# Substitutions in a minibinder against an alphaproteobacterial toxin

The binder covered a surface made up of the edge of a β-sheet, neighboring strands and loops, and an adjoining helical face on the target, a toxin from an Alphaproteobacteria bacterium. Every structure and binding effect described here was predicted by computation, and none was measured.

Target sequence: MTKFNVIVSPRAKRDLKDIYAYTLQSWGEKKADSYLSNIKTSFLQLLDNPKIGRERLDVQSNLRSLHVEKHVIFYKINDSVIYVLGVLHCRMDVMNYFPSSRE

Starting binder sequence: RELLRRILRRRGYSEEQIRRAFEFMEENGIDPDEVIVFNPEDFNSELVQAYLRALANGEEPSEESQREFARVMNEFFRNQ

The predicted pose of the binder on its target:
């Protein structure tokens, strides 16, 4: 069995870039860098314990969420890979973000 | 696509696991040519750690450490 790895989707990468840009413009470089550092720490936590996040079957099958500061990391686990699908502000409507799987 | 396959092989995944990973990405609308494989070592340099330590302590970071962190962040966002 291989060790877990984190793959960041293009959408999640865009989310992280947007968070950095917004925080930089709003509160300066130190706050923006601190936010990204906290998100990196959360990815390390996922590598150590992939099931640490709350199951979000109310949103999509196989979806989990993990809170970081004022954001939530949404991810799925498959074959020892953690797929980070999005990083949303906790006030955003997750159902608008993941609409295609809500059957 | 070839780059991601090489990374996964190096991380010890079998060809079947790699095939299933690409199928999973297709099923979830994830473009395998645009993903990032998170590498914890990207942030392990002494300069980057010093920068982050200064931020955590509310201290003014050195100019050298700030430049190295900026370089690492630019690389991270560029390798989409």
């Amino acid at each position: 069995m291989t060790k877990f790895n984190v793959i960041v989707s293009p959408r999640a990468k865009r989310d992280l870039k947007d968070i950095y840009a917004y925080t930089l413009q709003s509160w300066g470089e130190k706050k923006a860098d601190s936010y990204l550092s906290n998100i990196k720490t959360s990815f390390l936590q996922l590598l150590d314990n992939p099931k640490i996040g709350r199951e979000r079957l109310d949103v999509q099958s196989n979806l989990r969420s993990l809170h970081v500061e004022k954001h939530v990391i949404f991810y799925k686990i498959n074959d020892s890979v953690i797929y980070v699908l999005g990083v949303l502000h906790c006030r955003m409507d997750v159902m608008n973000y993941f609409p295609s799987s809500r059957e | 696509r070839e780059l991601l396959r090489r990374i996964l092989r190096r991380r010890g995944y079998s060809e079947e696991q790699i095939r299933r990973a690409f199928e999973f990405m297709e099923e979830n609308g994830i473009d395998p040519d645009e993903v990032i494989v998170f590498n914890p070592e990207d942030f392990n340099s002494e300069l980057v750690q010093a920068y982050l330590r200064a931020l955590a302590n509310g201290e003014e970071p050195s100019e050298e450490s700030q430049r190295e962190f900026a370089r690492v962040m630019n690389e991270f966002f560029r390798n989409q």

In the starting model, a short strand of the 80-residue binder paired with the backbone of target Val6 and Val8, while binder helices lay on either side. Each variant was made from the current lead, the best design up to that point.

## 1. Y13L, E60F and Q80R

Binder loop residue Tyr13 packed on target Thr2, Asn5, Ser80 and Val81, hydrogen-bonding to Asn5 and Ser80. In other loops, Glu60 formed a salt bridge with target Lys30, and Gln80 lay against target Lys13. The predicted effect of the three substitutions on binding was neutral.

Leu13 and Arg80 only grazed the target, and Phe60 made no lasting contact. The old interactions appeared dispensable here, although opposing effects could have cancelled.

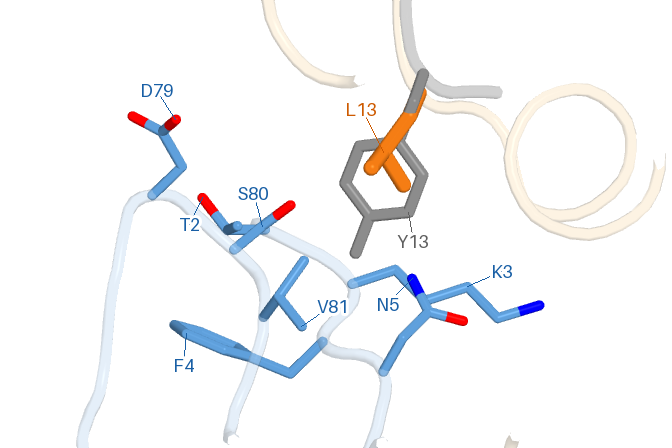
Y13L near target Asn5, Ser80 and Val81, with the old side chain in gray, the new one in orange and target residues in blue. In every panel, a dashed line is a polar contact in that particular model; a bond that most other predictions lack is treated as absent in the text.

## 2. F38M and Q66R

Phe38, on the binder's strand, paired with target Val6 and packed on Val6, Lys40, Phe43, Leu44 and Leu47. Gln66, in the binder's fourth helix, hydrogen-bonded to target Glu29. Carrying both substitutions, the binder was unchanged in predicted binding.

Met38 kept the backbone pairing and still reached target Val6, Phe43 and Leu44, while Arg66 brushed target Lys30. The binder shifted, bringing its Leu52 and Phe69 onto target Leu44, which may have offset the losses.

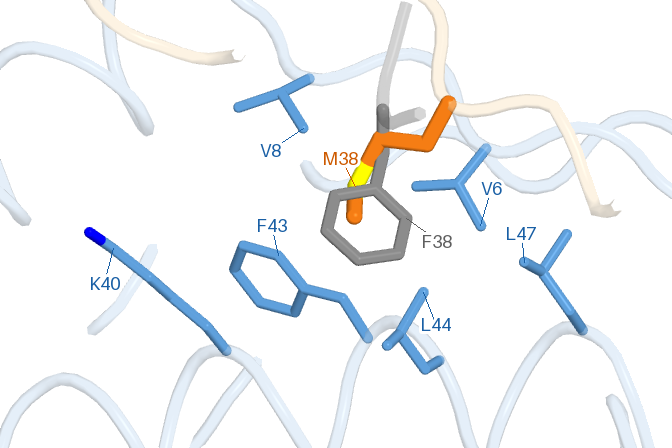
F38M among target Val6, Phe43 and Leu44.

## 3. F38V

Here binder Phe38, which spanned from target Val6 to the helix bearing Phe43 and Leu44, was replaced alone. With F38V, predicted binding held steady.

Val38 touched only target Val6 but preserved the backbone hydrogen bonding. This suggested that strand pairing mattered more here than the ring's reach.

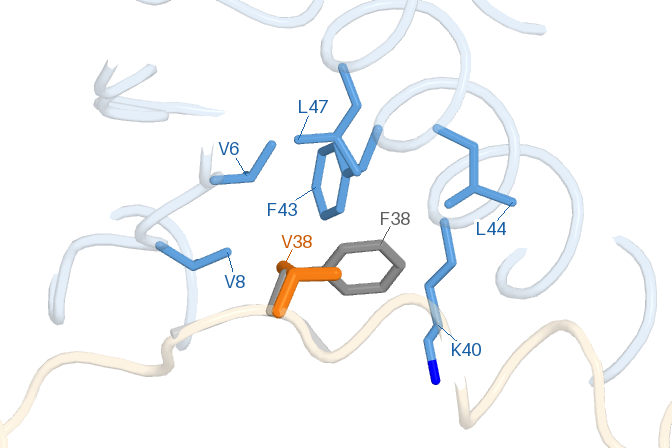
F38V near target Val6, Val8, Phe43 and Leu44.

## 4. M25F

Met25, in the binder's second helix, rested on target Tyr83. Judged against the current lead, the computed effect of M25F was neutral.

Phe25 added packing on target Ile7, but the binder moved, gaining some polar contacts and losing others. The extra bulk apparently brought no net benefit.

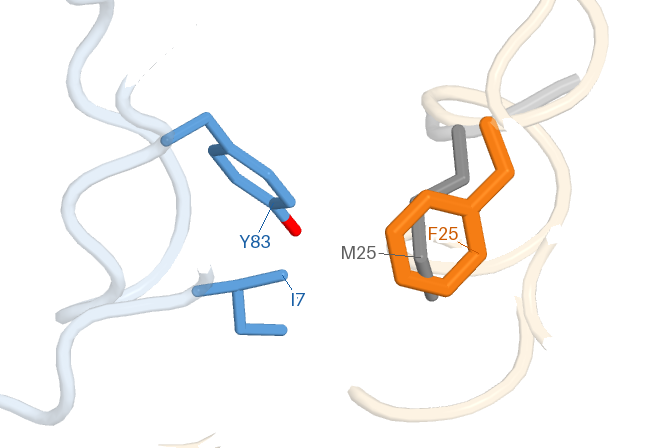
M25F beside target Ile7 and Tyr83.

## 5. E34R, I36T and A70N

Binder Glu34, in the loop before the strand, packed on target Pro10. Strand residue Ile36 paired with target Val8 and touched Lys13, while Ala70, in the fourth helix, had no consistent contact. Carrying these substitutions, the binder was improved in predicted binding and became the current lead.

Thr36 kept the pairing and hydrogen-bonded to target Lys13, as did the backbone of Arg34. Asn70 just reached target Glu29. Polar partners plausibly suited the lysine, but no single substitution could be credited.

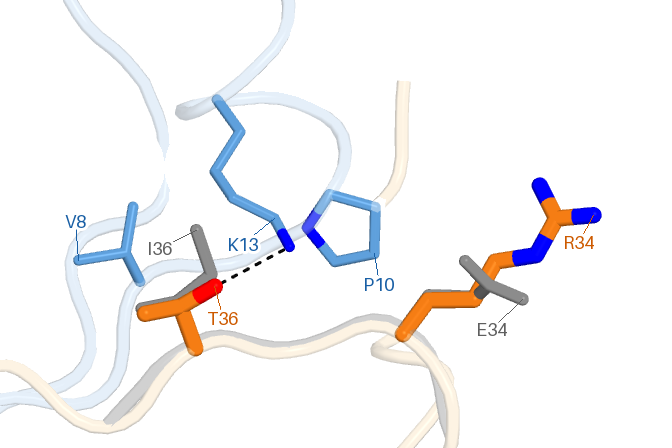
I36T and E34R near target Val8, Pro10 and Lys13.

## 6. P40Y and F77L

Binder Pro40, just past the strand, touched target Leu47. Phe77, in the fourth helix, packed on target Leu16, Lys17 and Leu36. With P40Y and F77L, modelled binding improved, and both were carried forward.

Tyr40 lay across target Leu44, Leu47 and Asp48, hydrogen-bonding to Asp48 and the Leu44 backbone. Leu77 met target Val8 and Lys13, and as the binder resettled, its Asn39 gained a hydrogen bond to target Asn5. Tyrosine's ring and hydroxyl seemed suited to this mixed patch, though the substitutions were not tested apart.

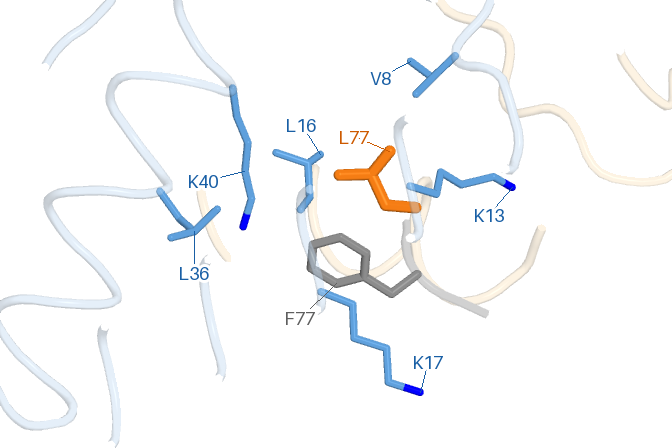
F77L with target Val8, Lys13, Leu16, Lys17 and Leu36.

## 7. N39D

Binder loop residue Asn39 hydrogen-bonded to target Asn5 and packed on Asn5 and Leu47. The predicted effect of N39D was a large reduction in binding.

Asp39 still touched target Asn5, but the hydrogen bond was gone. Aspartate resembles asparagine in shape, so the likely causes were the loss of a hydrogen-bond donor and the cost of placing a charge in the interface.

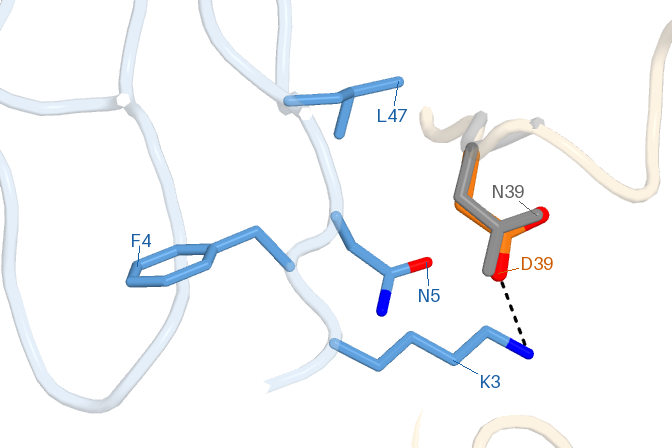
N39D near target Asn5 and Leu47.

## 8. V35E

Val35, just before the binder's strand, packed on target Ile7. Carrying V35E, the binder was impaired in predicted binding.

Glu35 still touched target Ile7, so the contacts alone explained little. A carboxylate probably gave up favorable hydration beside this nonpolar side chain.

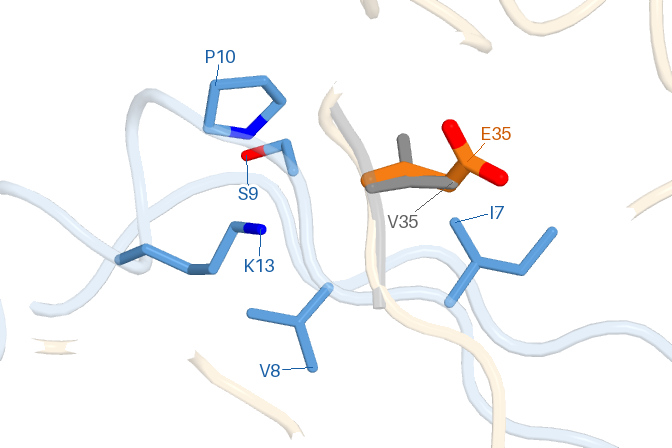
V35E beside target Ile7, Val8 and Ser9.

## 9. F38M and N39D

In the current lead, binder Phe38 packed on target Val6, Val8, Phe43 and Leu44, and Asn39 hydrogen-bonded to target Asn5. With both replaced, computed binding weakened sharply.

Met38 retained target Val6 and Phe43, but Asp39 had no stable contact and binder Tyr40 lost its hydrogen bonds. N39D had been about as damaging alone, making it the likelier cause.

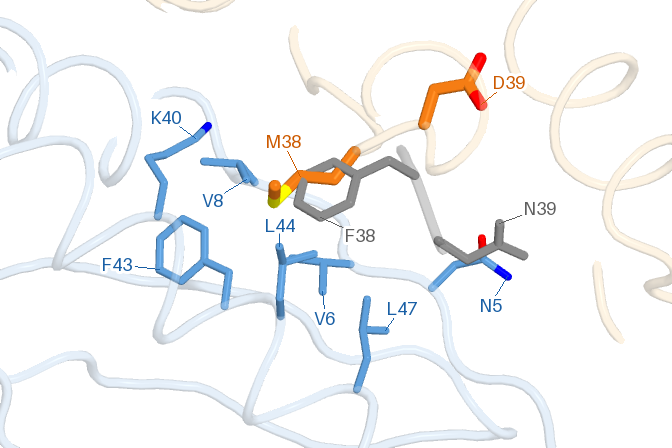
F38M and N39D near target Asn5, Val6, Phe43 and Leu44.

## 10. V35D and T36I

Binder Val35 lay on target Ile7, and Thr36 hydrogen-bonded to target Lys13 and the Val8 backbone. The predicted effect of this pair on binding was a steep reduction.

The binder could not be placed reliably, leaving no contacts to interpret. Isoleucine had been accommodated at position 36 in the starting design, so suspicion fell mainly on the acid at 35.

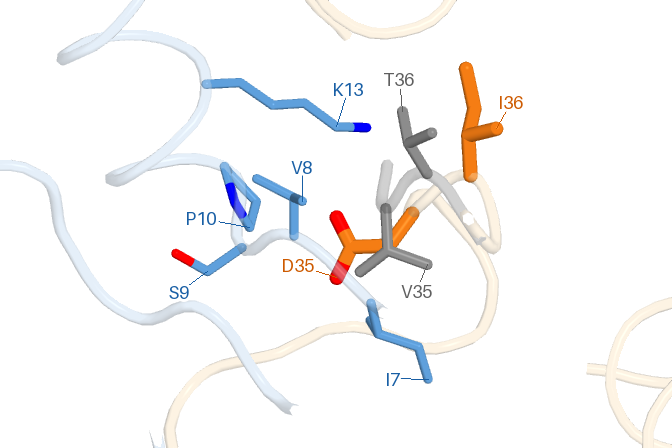
V35D and T36I near target Ile7, Val8 and Lys13.

## 11. D31L, V35D and F69Y

Binder loop residue Asp31 grazed target Pro10, and Val35 packed on target Ile7. Phe69, in the fourth helix, covered target Lys40, Thr41 and Leu44. Carrying these substitutions, the binder was severely impaired in predicted binding.

Again no dependable binding mode emerged. The recurrence of V35D pointed to that substitution, leaving the other two unjudged.

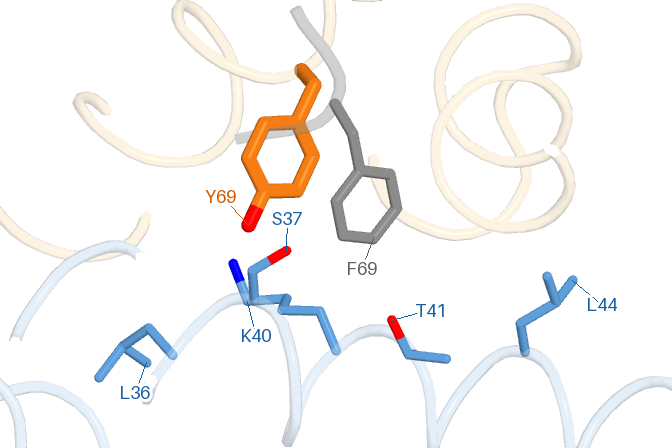
F69Y near target Lys40, Thr41 and Leu44.

## 12. Q66R

In the current lead, binder Gln66 packed on target Ser37 and hydrogen-bonded to it. With Q66R, predicted binding stayed level.

Arg66 lay against target Ser34 and Ser37 without that bond. Either long polar side chain seemed acceptable on this polar surface.

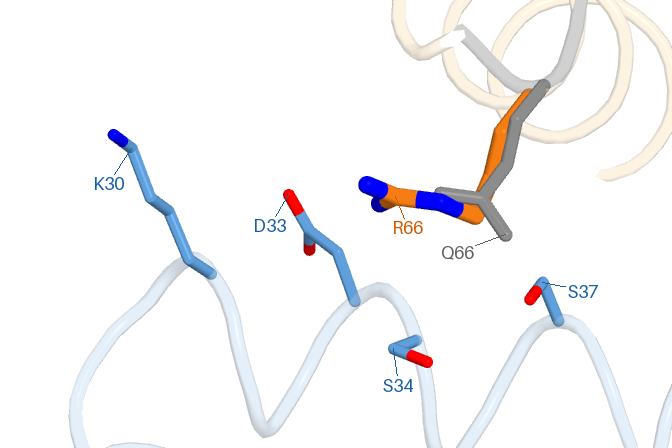
Q66R near target Ser34 and Ser37.

## 13. N39D, Y51F and N74V

Binder Asn39, Tyr51 in the third helix and Asn74 in the fourth hydrogen-bonded to target Asn5, Thr41 and Lys40, respectively. The computed effect of replacing them was a major reduction in binding.

The modelled complex was too uncertain to show contacts. Phenylalanine and valine lack side-chain hydrogen-bonding groups, but N39D alone had caused a large drop, so their share was unknown.

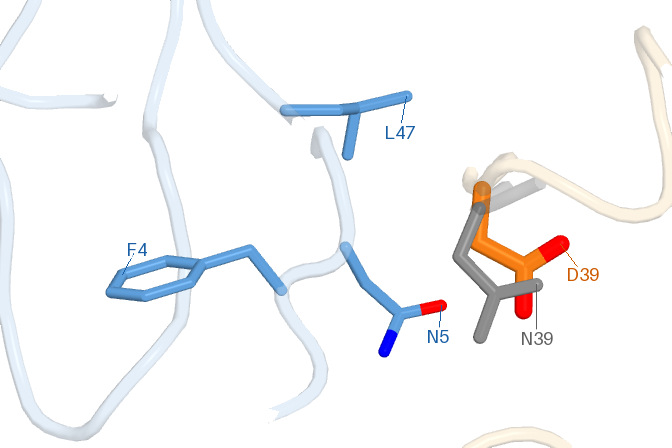
N39D with target Phe4, Asn5 and Leu47.

## 14. Y13N

Binder Tyr13 packed on target Thr2, Asn5, Ser80 and Val81 and hydrogen-bonded to Lys3, Asn5 and Ser80. Carrying Y13N, the binder was weaker in predicted binding than the current lead.

Asn13 scarcely reached target Asn5 and Ser80, and the binder shifted, losing contacts with target Ile7, Val8 and Lys13. Leucine had been tolerated in variant 1, so nonpolar bulk may have mattered, although that variant had a different parent and other substitutions.

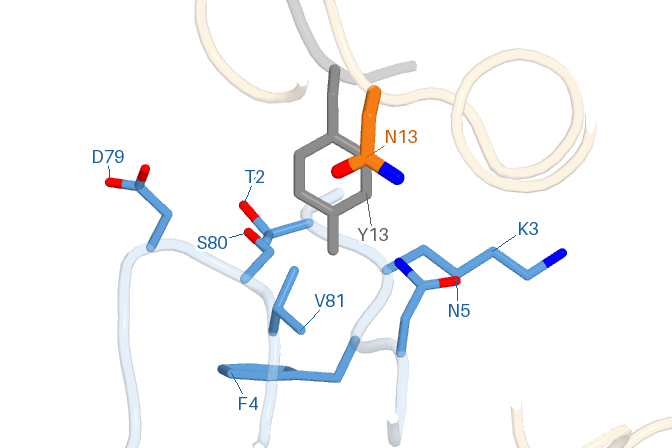
Y13N near target Thr2, Asn5, Ser80 and Val81.

## 15. M25V

Binder Met25 still rested on target Tyr83. With M25V, predicted binding improved, and this variant became the current lead.

Val25 touched the same tyrosine, so the contacts did not explain the gain. As phenylalanine had been neutral, a compact, less flexible side chain may simply have fitted better.

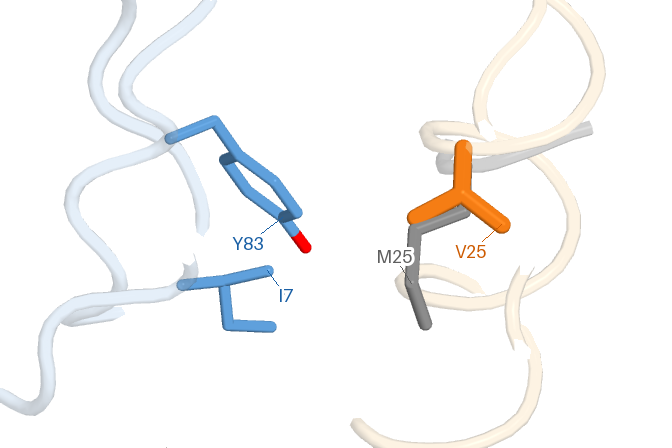
M25V beside target Ile7 and Tyr83.

## 16. R34K, F38W and Y40W

Binder Arg34 contacted target Pro10 and Lys13, Phe38 sat among target Val6, Val8, Phe43 and Leu44, and Tyr40 covered target Leu44, Leu47 and Asp48. The predicted effect of these substitutions was a large loss of binding.

No trustworthy arrangement of the complex was found. Two tryptophans so close together may have crowded the strand pairing, but none of the substitutions was isolated.

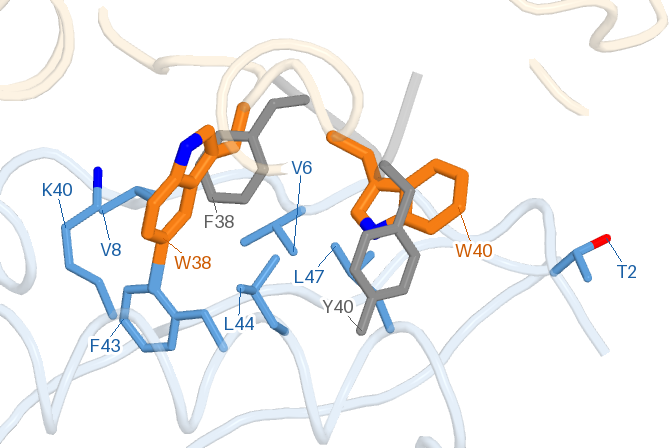
F38W and Y40W near target Val6, Phe43, Leu44 and Leu47.

## 17. N74D

Binder Asn74 hydrogen-bonded to target Lys40. Carrying N74D, the binder was improved in predicted binding and took over as the current lead.

Asp74 formed a salt bridge with that lysine, the probable source of the gain. Unlike the same exchange at position 39, this one gave the new charge an oppositely charged partner.

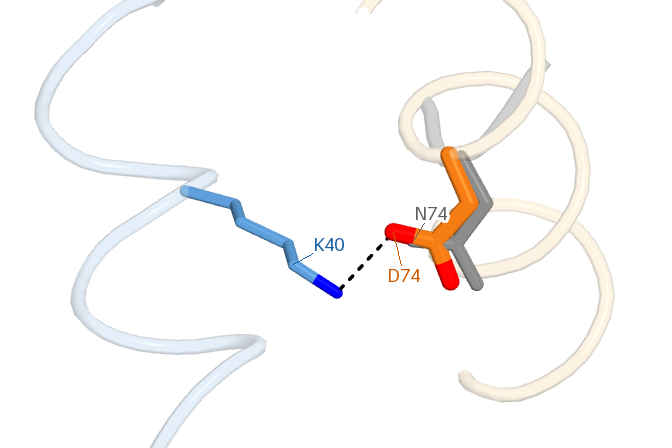
N74D beside target Lys40.

## 18. Q66R and M73F

In the binder's fourth helix, Gln66 hydrogen-bonded to target Ser37 and Met73 packed on target Lys40. With Q66R and M73F, modelled binding held steady.

Arg66 kept a bond to target Ser37 and also touched Asp33 and Ser34, while Phe73 extended to target Phe43. As in variant 4, broader contact brought no evident advantage.

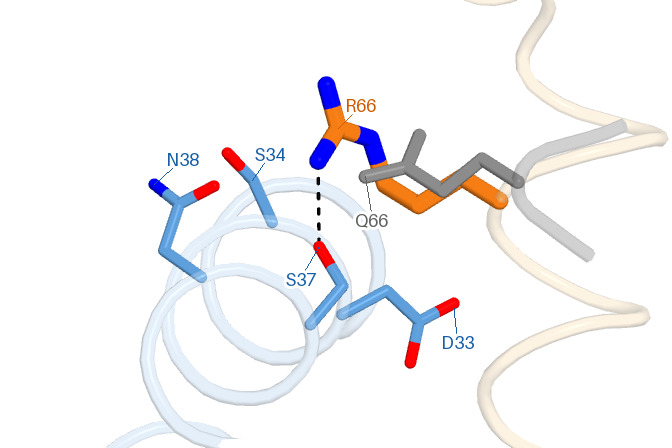
Q66R near target Asp33, Ser34 and Ser37.

## The resulting design

Variant 17 was the best overall, combining M25V, E34R, I36T, P40Y, A70N, N74D and F77L. Its interface was modelled with confidence, and its predicted binding was far better than that of the starting design.

Final binder sequence: RELLRRILRRRGYSEEQIRRAFEFVEENGIDPDRVTVFNYEDFNSELVQAYLRALANGEEPSEESQREFNRVMDEFLRNQ

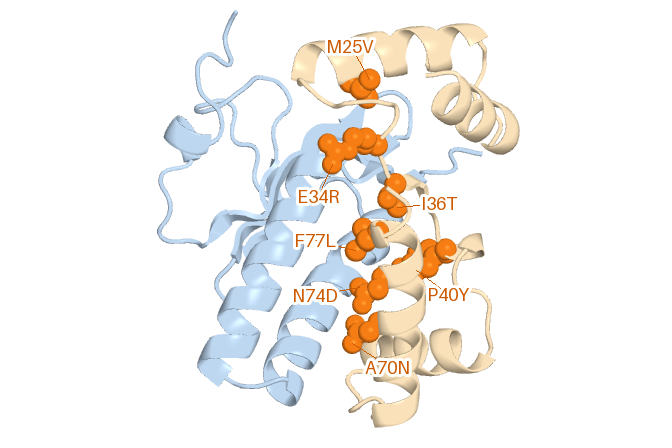
The final complex, with the target in pale blue, the binder in pale orange and side chains that differ from the start as orange spheres.

## What the predictions favored

The predictions favored a binder strand paired through positions 36 and 38 with target Val8 and Val6. Beside it, they preferred nonpolar valine at 35 against target Ile7 and a neutral amide at 39 against target Asn5. Position 38 tolerated side chains smaller than phenylalanine.

Farther out, the models favored a bulky residue at binder position 13, compact valine at 25 against target Tyr83, and aspartate at 74 opposite target Lys40. Thr36 by target Lys13 and Tyr40 over target Leu44 to Asp48 belonged to favorable combinations, though neither was tested alone. Position 66 accepted glutamine or arginine.

The predictions argued against acids at binder positions 35 and 39, against a small polar residue at 13 and, less certainly, against tryptophans at both 38 and 40.